# Shaping a nanobody against ribosomal protein uL14

An aspartate just past the end of a strand marks this site on large ribosomal subunit protein uL14 from Fusobacterium nucleatum subsp. nucleatum, offering a binder both backbone hydrogen bonding and a negative charge.

Target sequence: MVQQQTILNVADNSGAKKLMVIRVLGGSRKRFGKIGDIVVASVKEAIPGGNVKKGDIVKAVIVRTRKETRRDDGSYIKFDDNAGVVINNNNEPRATRIFGPVARELRARNFMKILSLAIEVI

Starting nanobody: DVQLVESGGGLVQPGGSLRLSCAASGFTLDSYTTGWFRQAPGKEREFIGAISPGGRATFYAISEKGRFTISRDNSKNTLYLQMNSLRPEDTAVYYCAKTDRRLTKKPEDYDYWGQGTLVTVSS

Predicted complex (target, then binder):
């Protein structure tokens, strides 16, 4: 389950490589993050000389989780990592490329641009 | 040519564990979706789970509810099914299969199948 202090791999070419979750957005109660949830995170690792620097605070959407995601038919999917895509204040990806698979659950959360940029939607 | 050979089936007591193997030849596991199905007498082939070509995603049927885990060893080109907390209802012939499609639970999407290995869970 993605929560405070979870490390996310960055699944885009924004320049960030690792994020540490500060907070899961989604109302007055604290909640664990699932695919399609937005987090506020600090950049823990970044490409040298890029537009995003270690220590920056960013928003990201969760696109893969190790913990199972249950689907309406009762089946479920798991990924080998926890990963996020860095987004702007309009909830659009800041990057131009998405790395690795993303979960189709992003469609229900209206992250259609991320889905269109991904090579594989599972 | 493509072959899938299941092994590891046998008789096991309820509550026991068993690991099935599927040795693949004629292709590499990291290039295709592969998965496990089972067929009990008089029933249709039932999807258990599959693993994506990159190995980054695994997909499971609800009936297993965390008792079964799919893994693979690319150096041996072998797919595994770890089955825990076995029940008499798990008695079936277990098949591994390969598809060119992304993750799918539909048997008709799988184009190569093993001959199966029998698992019997005694009551």
């Amino acid at each position: 389950m993605v929560q405070q202090q979870t490390i996310l791999n960055v699944a885009d070419n924004s320049g960030a490589k690792k994020l540490m979750v500060i907070r899961v957005l989604g109302g007055s109660r604290k909640r664990f993050g699932k695919i399609g949830d937005i987090v506020v995170a600090s950049v823990k690792e970044a490409i040298p000389g890029g537009n995003v620097k270690k220590g920056d605070i960013v928003k990201a959407v969760i696109v893969r989780t190790r913990k199972e995601t249950r689907r309406d038919d009762g089946s479920y999917i798991k990924f080998d990592d926890n990963a996020g895509v860095v987004i702007n204040n309009n909830n659009e990806p800041r990057a131009t490329r998405i790395f690795g698979p993303v979960a189709r659950e992003l469609r229900a959360r209206n992250f259609m641009k991320i889905l269109s940029l991904a090579i594989e939607v599972i | 040519d493509v072959q899938l050979v299941e092994s590891g089936g046998g008789l096991v007591q309820p509550g026991g564990s068993l690991r099935l193997s599927c040795a693949a030849s004629g292709f590499t596991l990291d290039s295709y979706t592969t998965g496990w199905f089972r067929q009990a007498p008089g029933k249709e082939r039932e999807f258990i789970g599959a693993i994506s070509p990159g190995g980054r995603a695994t997909f499971y049927a609800i009936s297993e509810k965390g008792r079964f885990t799919i893994s693979r060893d690319n150096s041996k080109n072998t797919l595994y099914l770890q089955m825990n907390s076995l029940r008499p209802e798990d008695t079936a012939v277990y098949y591994c299969a390969k598809t060119d499609r992304r993750l799918t639970k539909k048997p008709e999407d799988y184009d190569y199948w093993g001959q199966g290995t029998l698992v019997t869970v005694s009551s």

All structures and outcomes here are computed, not measured. Numbering runs sequentially along each chain, without an antibody scheme.

That aspartate is target D80. Binder R56, T58 and Y60, running from CDR2 into the framework, pair backbone to backbone with target D80, K78 and Y76. Each design makes replacements in the parent, the best nanobody so far.

## Design 1

Q: Binder T34, P53 and D109 make no lasting target contact. What does T34N/P53A/D109E do?

A: It is predicted to be neutral, so the parent stays. The new side chains also leave the target alone, which probably explains why.

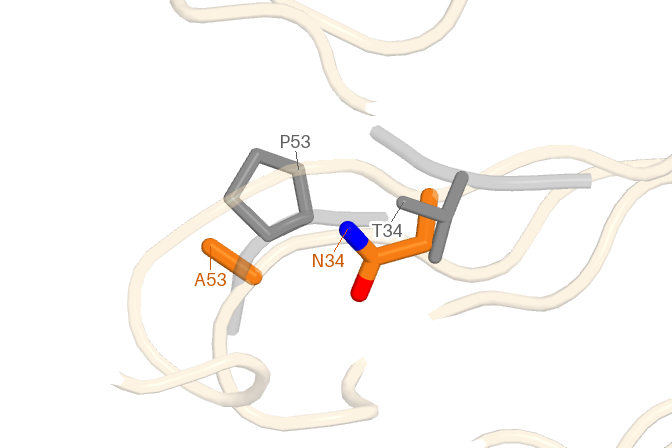
P53A and T34N, with old side chains gray and new ones orange; target residues, otherwise blue, are too distant to appear. The close-ups each come from a single predicted structure, whose polar contacts are dashed; the text counts only contacts that most of the models share.

## Design 2

Q: Binder R56 forms salt bridges with target D80 and D81, F59 lies against target S75 and Y76, T58 pairs through its backbone, and G55 is free. How does G55R/R56Y/T58I/F59Y fare?

A: It ranks worse and is dropped. R55 takes over the salt bridges and Y59 hydrogen-bonds to target D73 and S75, but Y56 lacks the arginine's contact with target P101. That loss may contribute.

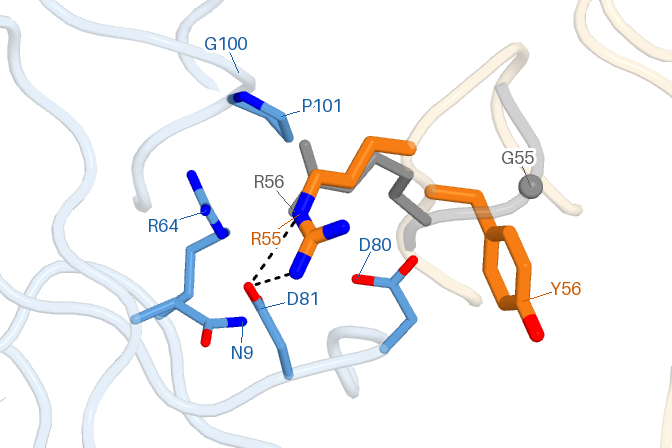
R56Y and G55R beside target R64, D80, D81 and P101.

## Design 3

Q: Neither binder P53 nor K106 steadily touches the target. Does P53A/K106N matter?

A: The pair is predicted to be harmless, but is not kept. Neither new residue engages the target.

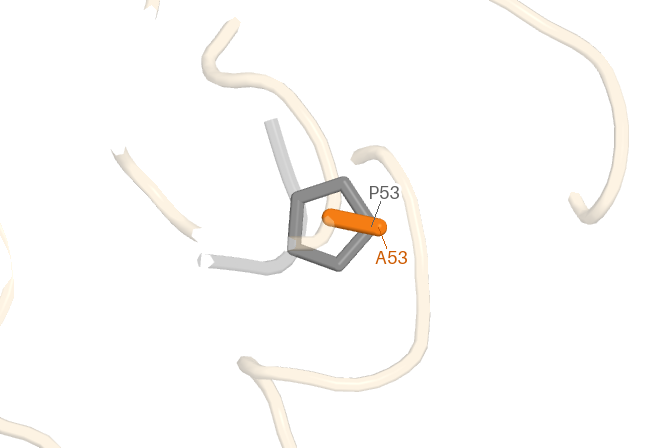
P53A, with no target residue near enough to draw.

## Design 4

Q: Binder A57 nestles among target I77, F79 and I122, close to the contacts of binder R56 and F59, while R102 grazes target E120 and V121. What follows from R56K/A57D/F59M/R102I?

A: This is expected to be a far weaker binder and is discarded. It cannot be placed reliably on the target. A plausible cause is the cost of burying aspartate in a hydrophobic patch.

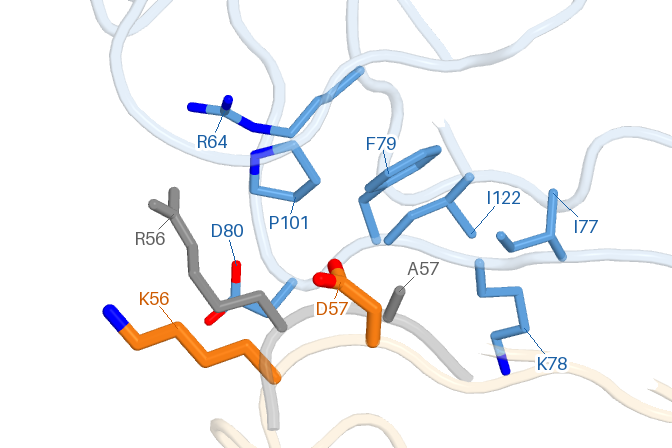
R56K and A57D near target I77, F79, D80 and I122.

## Design 5

Q: Binder T58 meets only the backbone of target K78, F59 touches target S75 and Y76, and R102 is peripheral. What about T58W/F59Y/R102K?

A: It ranks better and becomes the parent. W58 spreads over target K78, F79 and D80, Y59 contacts target S75 and I77, and K102 stays peripheral. The broad indole may help by covering more surface.

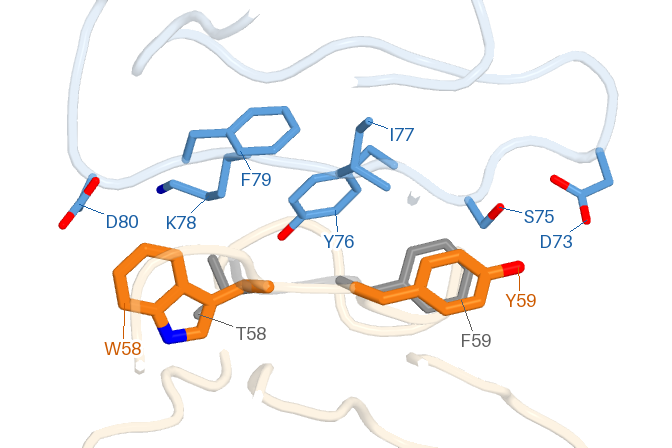
T58W and F59Y along target S75 through D80.

## Design 6

Q: Binder W58 covers target K78 through D80, L103 touches target I122, and P53 skims target E120. How does P53K/W58L/L103Y compare?

A: It is computed to be unfavorable, and the parent stands. L58 keeps only the backbone bond, K53 remains marginal, and Y103 trades target I122 for R104. Lost nonpolar contact may be responsible.

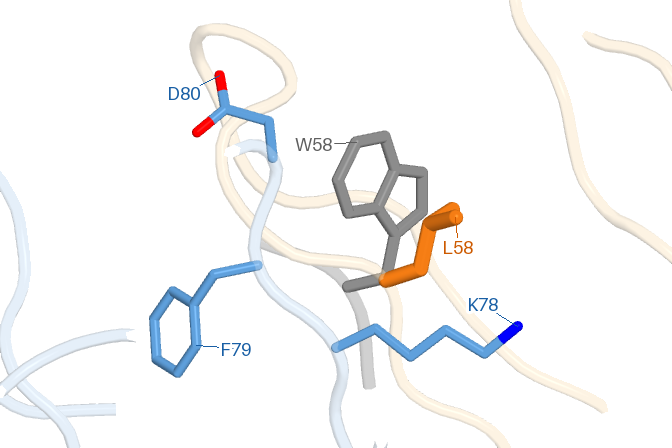
W58L beside target K78, F79 and D80.

## Design 7

Q: With the same contacts at stake, what does W58L/L103Y do when binder P53 is retained?

A: It ranks level with the parent and is not adopted. L58 again loses the indole's contacts, but Y103 now hydrogen-bonds to target D73 and S75, perhaps compensating. By comparison, P53K appears costly in design 6.

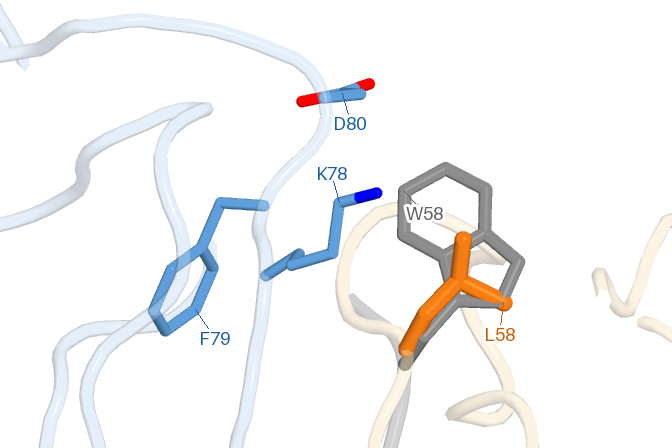
W58L facing target K78, F79 and D80.

## Design 8

Q: Binder Y59 rests on target S75 and I77. What happens when its replacement joins those of design 6, giving P53K/W58L/Y59V/L103Y?

A: The result is expected to be a stronger binder, and all four replacements carry forward. V59 and A57 contact target I77, while Y103 meets target I122 and makes a backbone hydrogen bond with target E120. Only Y59V separates this from design 6, so it earns the credit in this background. Compact, strand-favoring valine may let CDR2 sit better against the target strand.

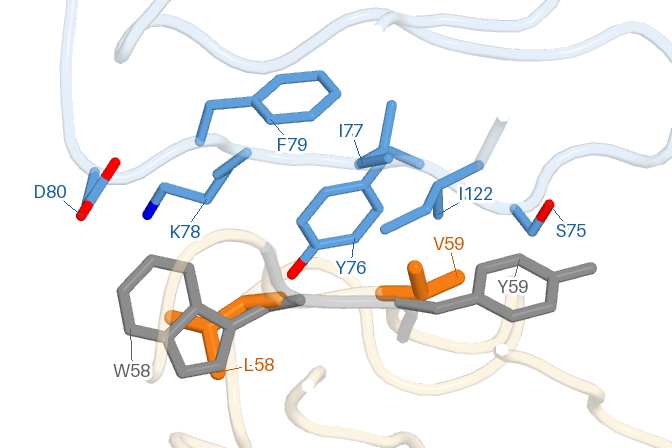
W58L and Y59V with target I77, K78, F79 and I122.

## Design 9

Q: Binder R56 bridges to target D80 and D81, and L58 pairs with target K78. What is the effect of R56K/L58E?

A: The change is predicted to be neutral and is not kept. K56 loses the salt bridges yet still touches target P101, and both backbone bonds survive. The bridges therefore seem dispensable here.

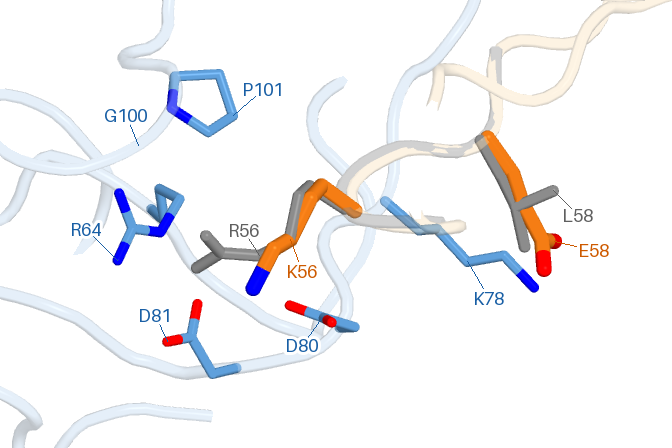
R56K and L58E near target K78, D80, D81 and P101.

## Design 10

Q: Binder R56 and L58 hold those same contacts, and K53 brushes target E120. How does K53M/R56V/L58D rank?

A: Far worse, so it is dropped. No dependable binding arrangement emerges. Valine may be too short to replace arginine, and aspartate, a poor strand former, may disturb the backbone pairing.

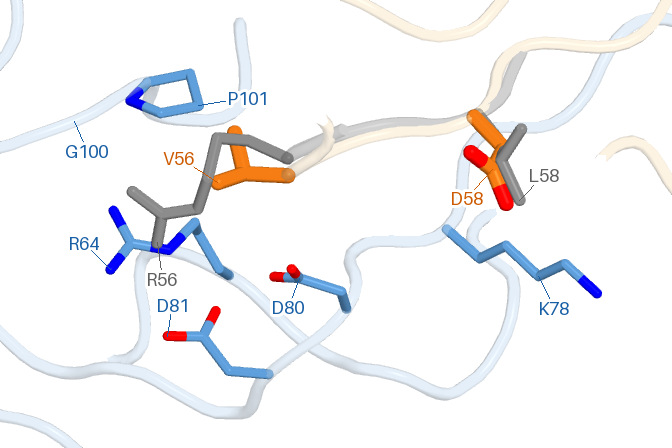
R56V and L58D near target K78, D80 and P101.

## Design 11

Q: Binder A57 and V59 share target I77, L58 pairs with target K78, and Y32 has no steady partner. What does Y32S/A57I/L58T/V59F bring?

A: It is predicted to be strongly deleterious, leaving the parent in place. I57 gains target P101 but loses I77, which F59 still touches, and binder Y103 leaves target I122. Extra bulk at 57 and 59 may crowd the interface.

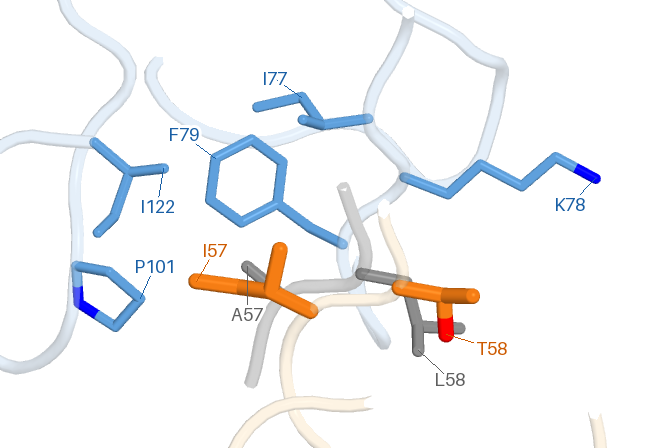
A57I and L58T among target I77, K78, F79, P101 and I122.

## Design 12

Q: Binder S31 makes no steady contact, and L58 offers target K78 only its backbone. Does S31D/L58E change anything?

A: It is predicted to be harmless, and the parent remains. E58 adds a salt bridge to target K78, possibly worth little because water competes for both charges.

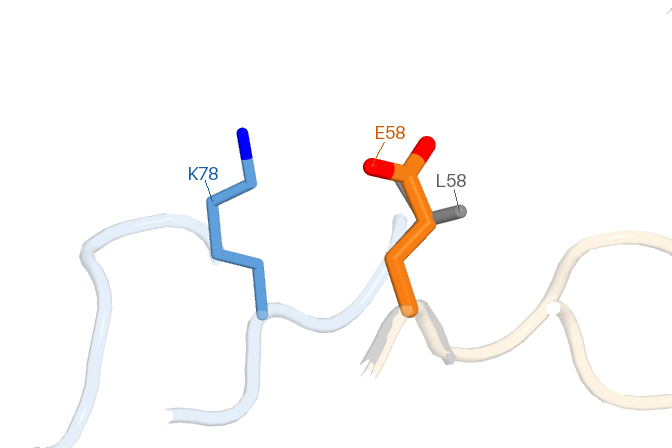
L58E beside target K78.

## Design 13

Q: Binder R101 and D109, in CDR3, have no stable target partners. How does R101E/D109E fare?

A: The pair is predicted to be beneficial and joins the parent. Neither glutamate engages the target, so contacts do not explain the gain. Altered loop shape or overall charge might.

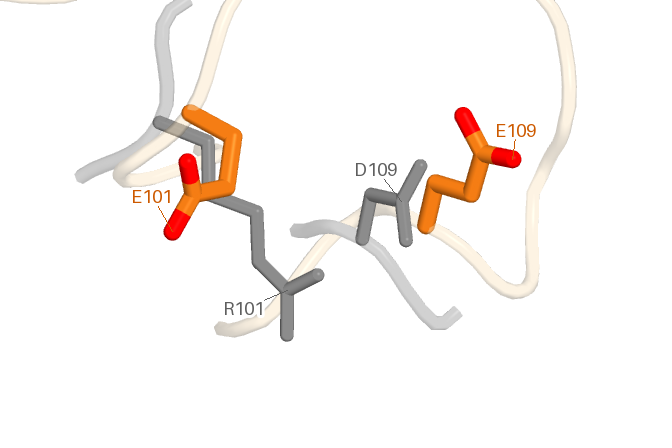
R101E and D109E, with no target residue within drawing range.

## Design 14

Q: Binder A57 touches target I77 and F79, with binder L58 and V59 following along the strand. What comes of A57L/L58R/V59F?

A: A weaker binder is expected, and it is set aside. L57 adds target I122, while R58 and F59 keep the existing contacts. Larger residues at 57 and 59 may again fit less comfortably.

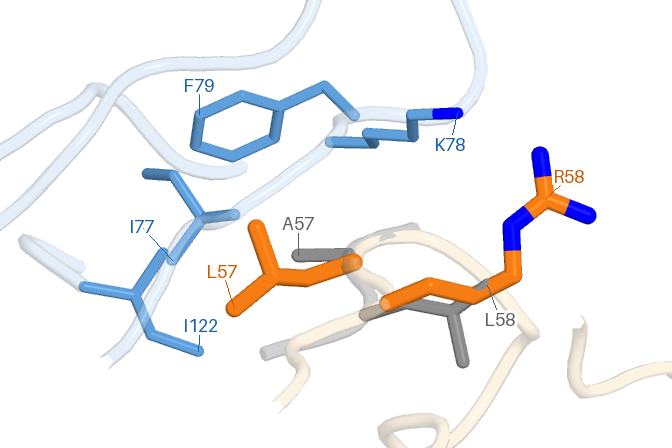
A57L and L58R against target I77, K78, F79 and I122.

## Design 15

Q: Binder K53 skims target E120, while L58 and V59 meet target K78 and I77. What does K53P/L58T/V59F do?

A: It is computed to be unfavorable and is not kept. P53 settles against target E120, and T58 and F59 retain their partners. Contacts give no clear cause, though V59F is a recurring suspect.

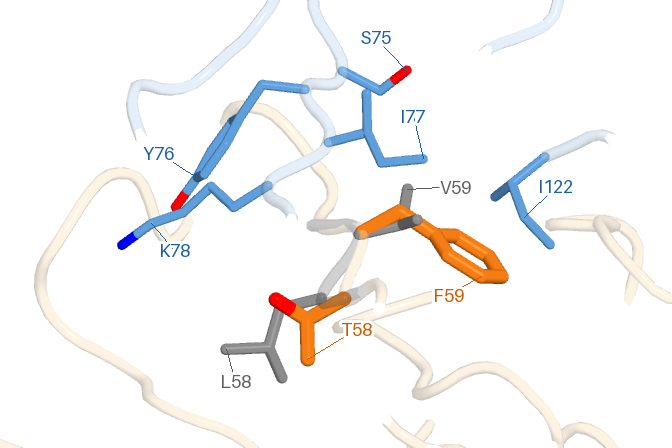
V59F and L58T along target S75 through K78.

## Design 16

Q: Binder Y103 leans on target I122, L58 and V59 line the strand, and S31 is free. How does S31D/L58E/V59F/Y103L compare?

A: It ranks far worse and is discarded. E58 lies against target K78, F59 spans target S75 through I77, and L103 still reaches target I122. Since S31D/L58E is tolerated in design 12, suspicion falls on the other two replacements.

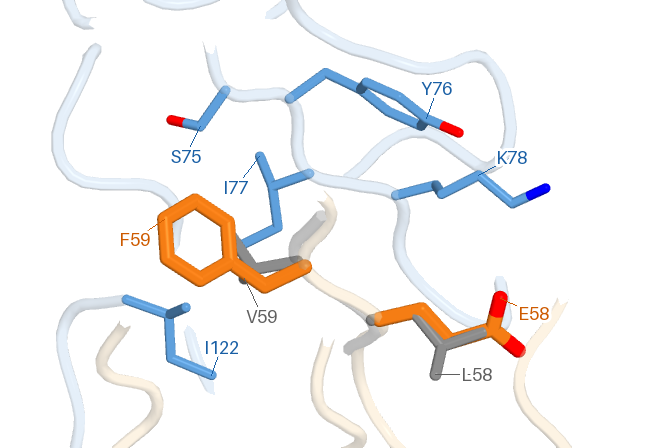
V59F and L58E with target S75, Y76, I77 and K78.

## Design 17

Q: Binder D30 and S31 lack steady contacts, whereas Y103 touches target I122. What about D30N/S31D/Y103L?

A: It is predicted to be very harmful, so the parent stays. L103 keeps that contact, and N30 and D31 make none. Together with design 16, this suggests that leucine cannot match the tyrosine ring here, although Y103L is never tested alone.

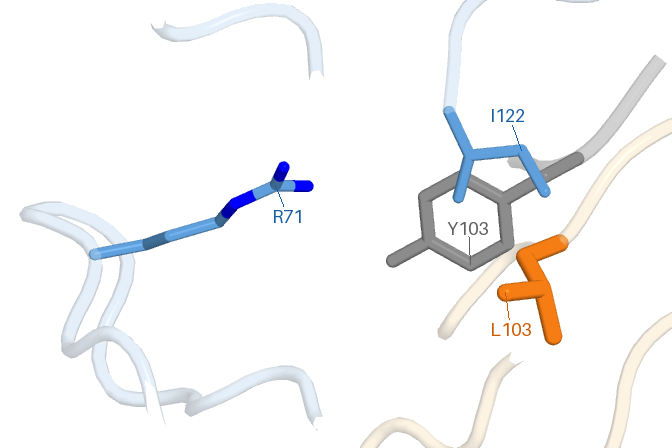
Y103L near target R71 and I122.

## The resulting nanobody

Design 13 is the best overall and ranks far better than the start. It carries P53K/T58L/F59V/R101E/R102K/L103Y/D109E, and its interface is predicted with confidence.

Final sequence: DVQLVESGGGLVQPGGSLRLSCAASGFTLDSYTTGWFRQAPGKEREFIGAISKGGRALVYAISEKGRFTISRDNSKNTLYLQMNSLRPEDTAVYYCAKTDEKYTKKPEEYDYWGQGTLVTVSS

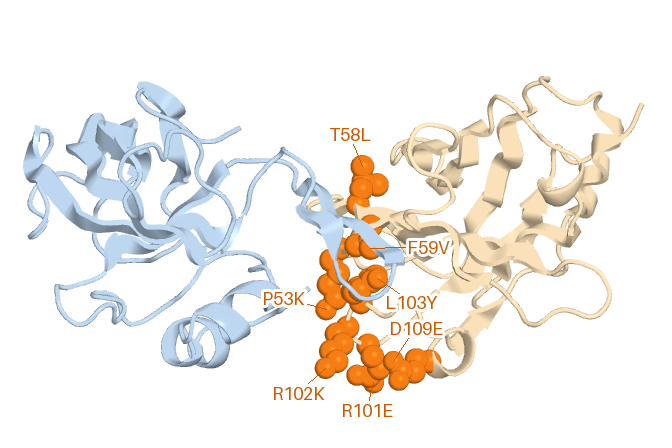
The final complex, with target pale blue, binder pale orange and side chains changed from the start as orange spheres.

## What this target wants

The predictions favor backbone pairing of binder positions 56, 58, 60 and 62 with target D80, K78, Y76 and G74. At 56, they favor a long, positive side chain that reaches target P101. Position 58 is more permissive, accepting tryptophan, leucine or glutamate.

Against the hydrophobic target residues I77, F79 and I122, they favor compact binder A57 and V59 together with aromatic Y103. The binder pair E101 and E109 is also favored, without direct contact.

Designs with bulk or charge at 57, tyrosine or valine at 56, or aspartate at 58 rank worse, as do those restoring F59 or L103. These are the choices to avoid, though each is seen only alongside other replacements.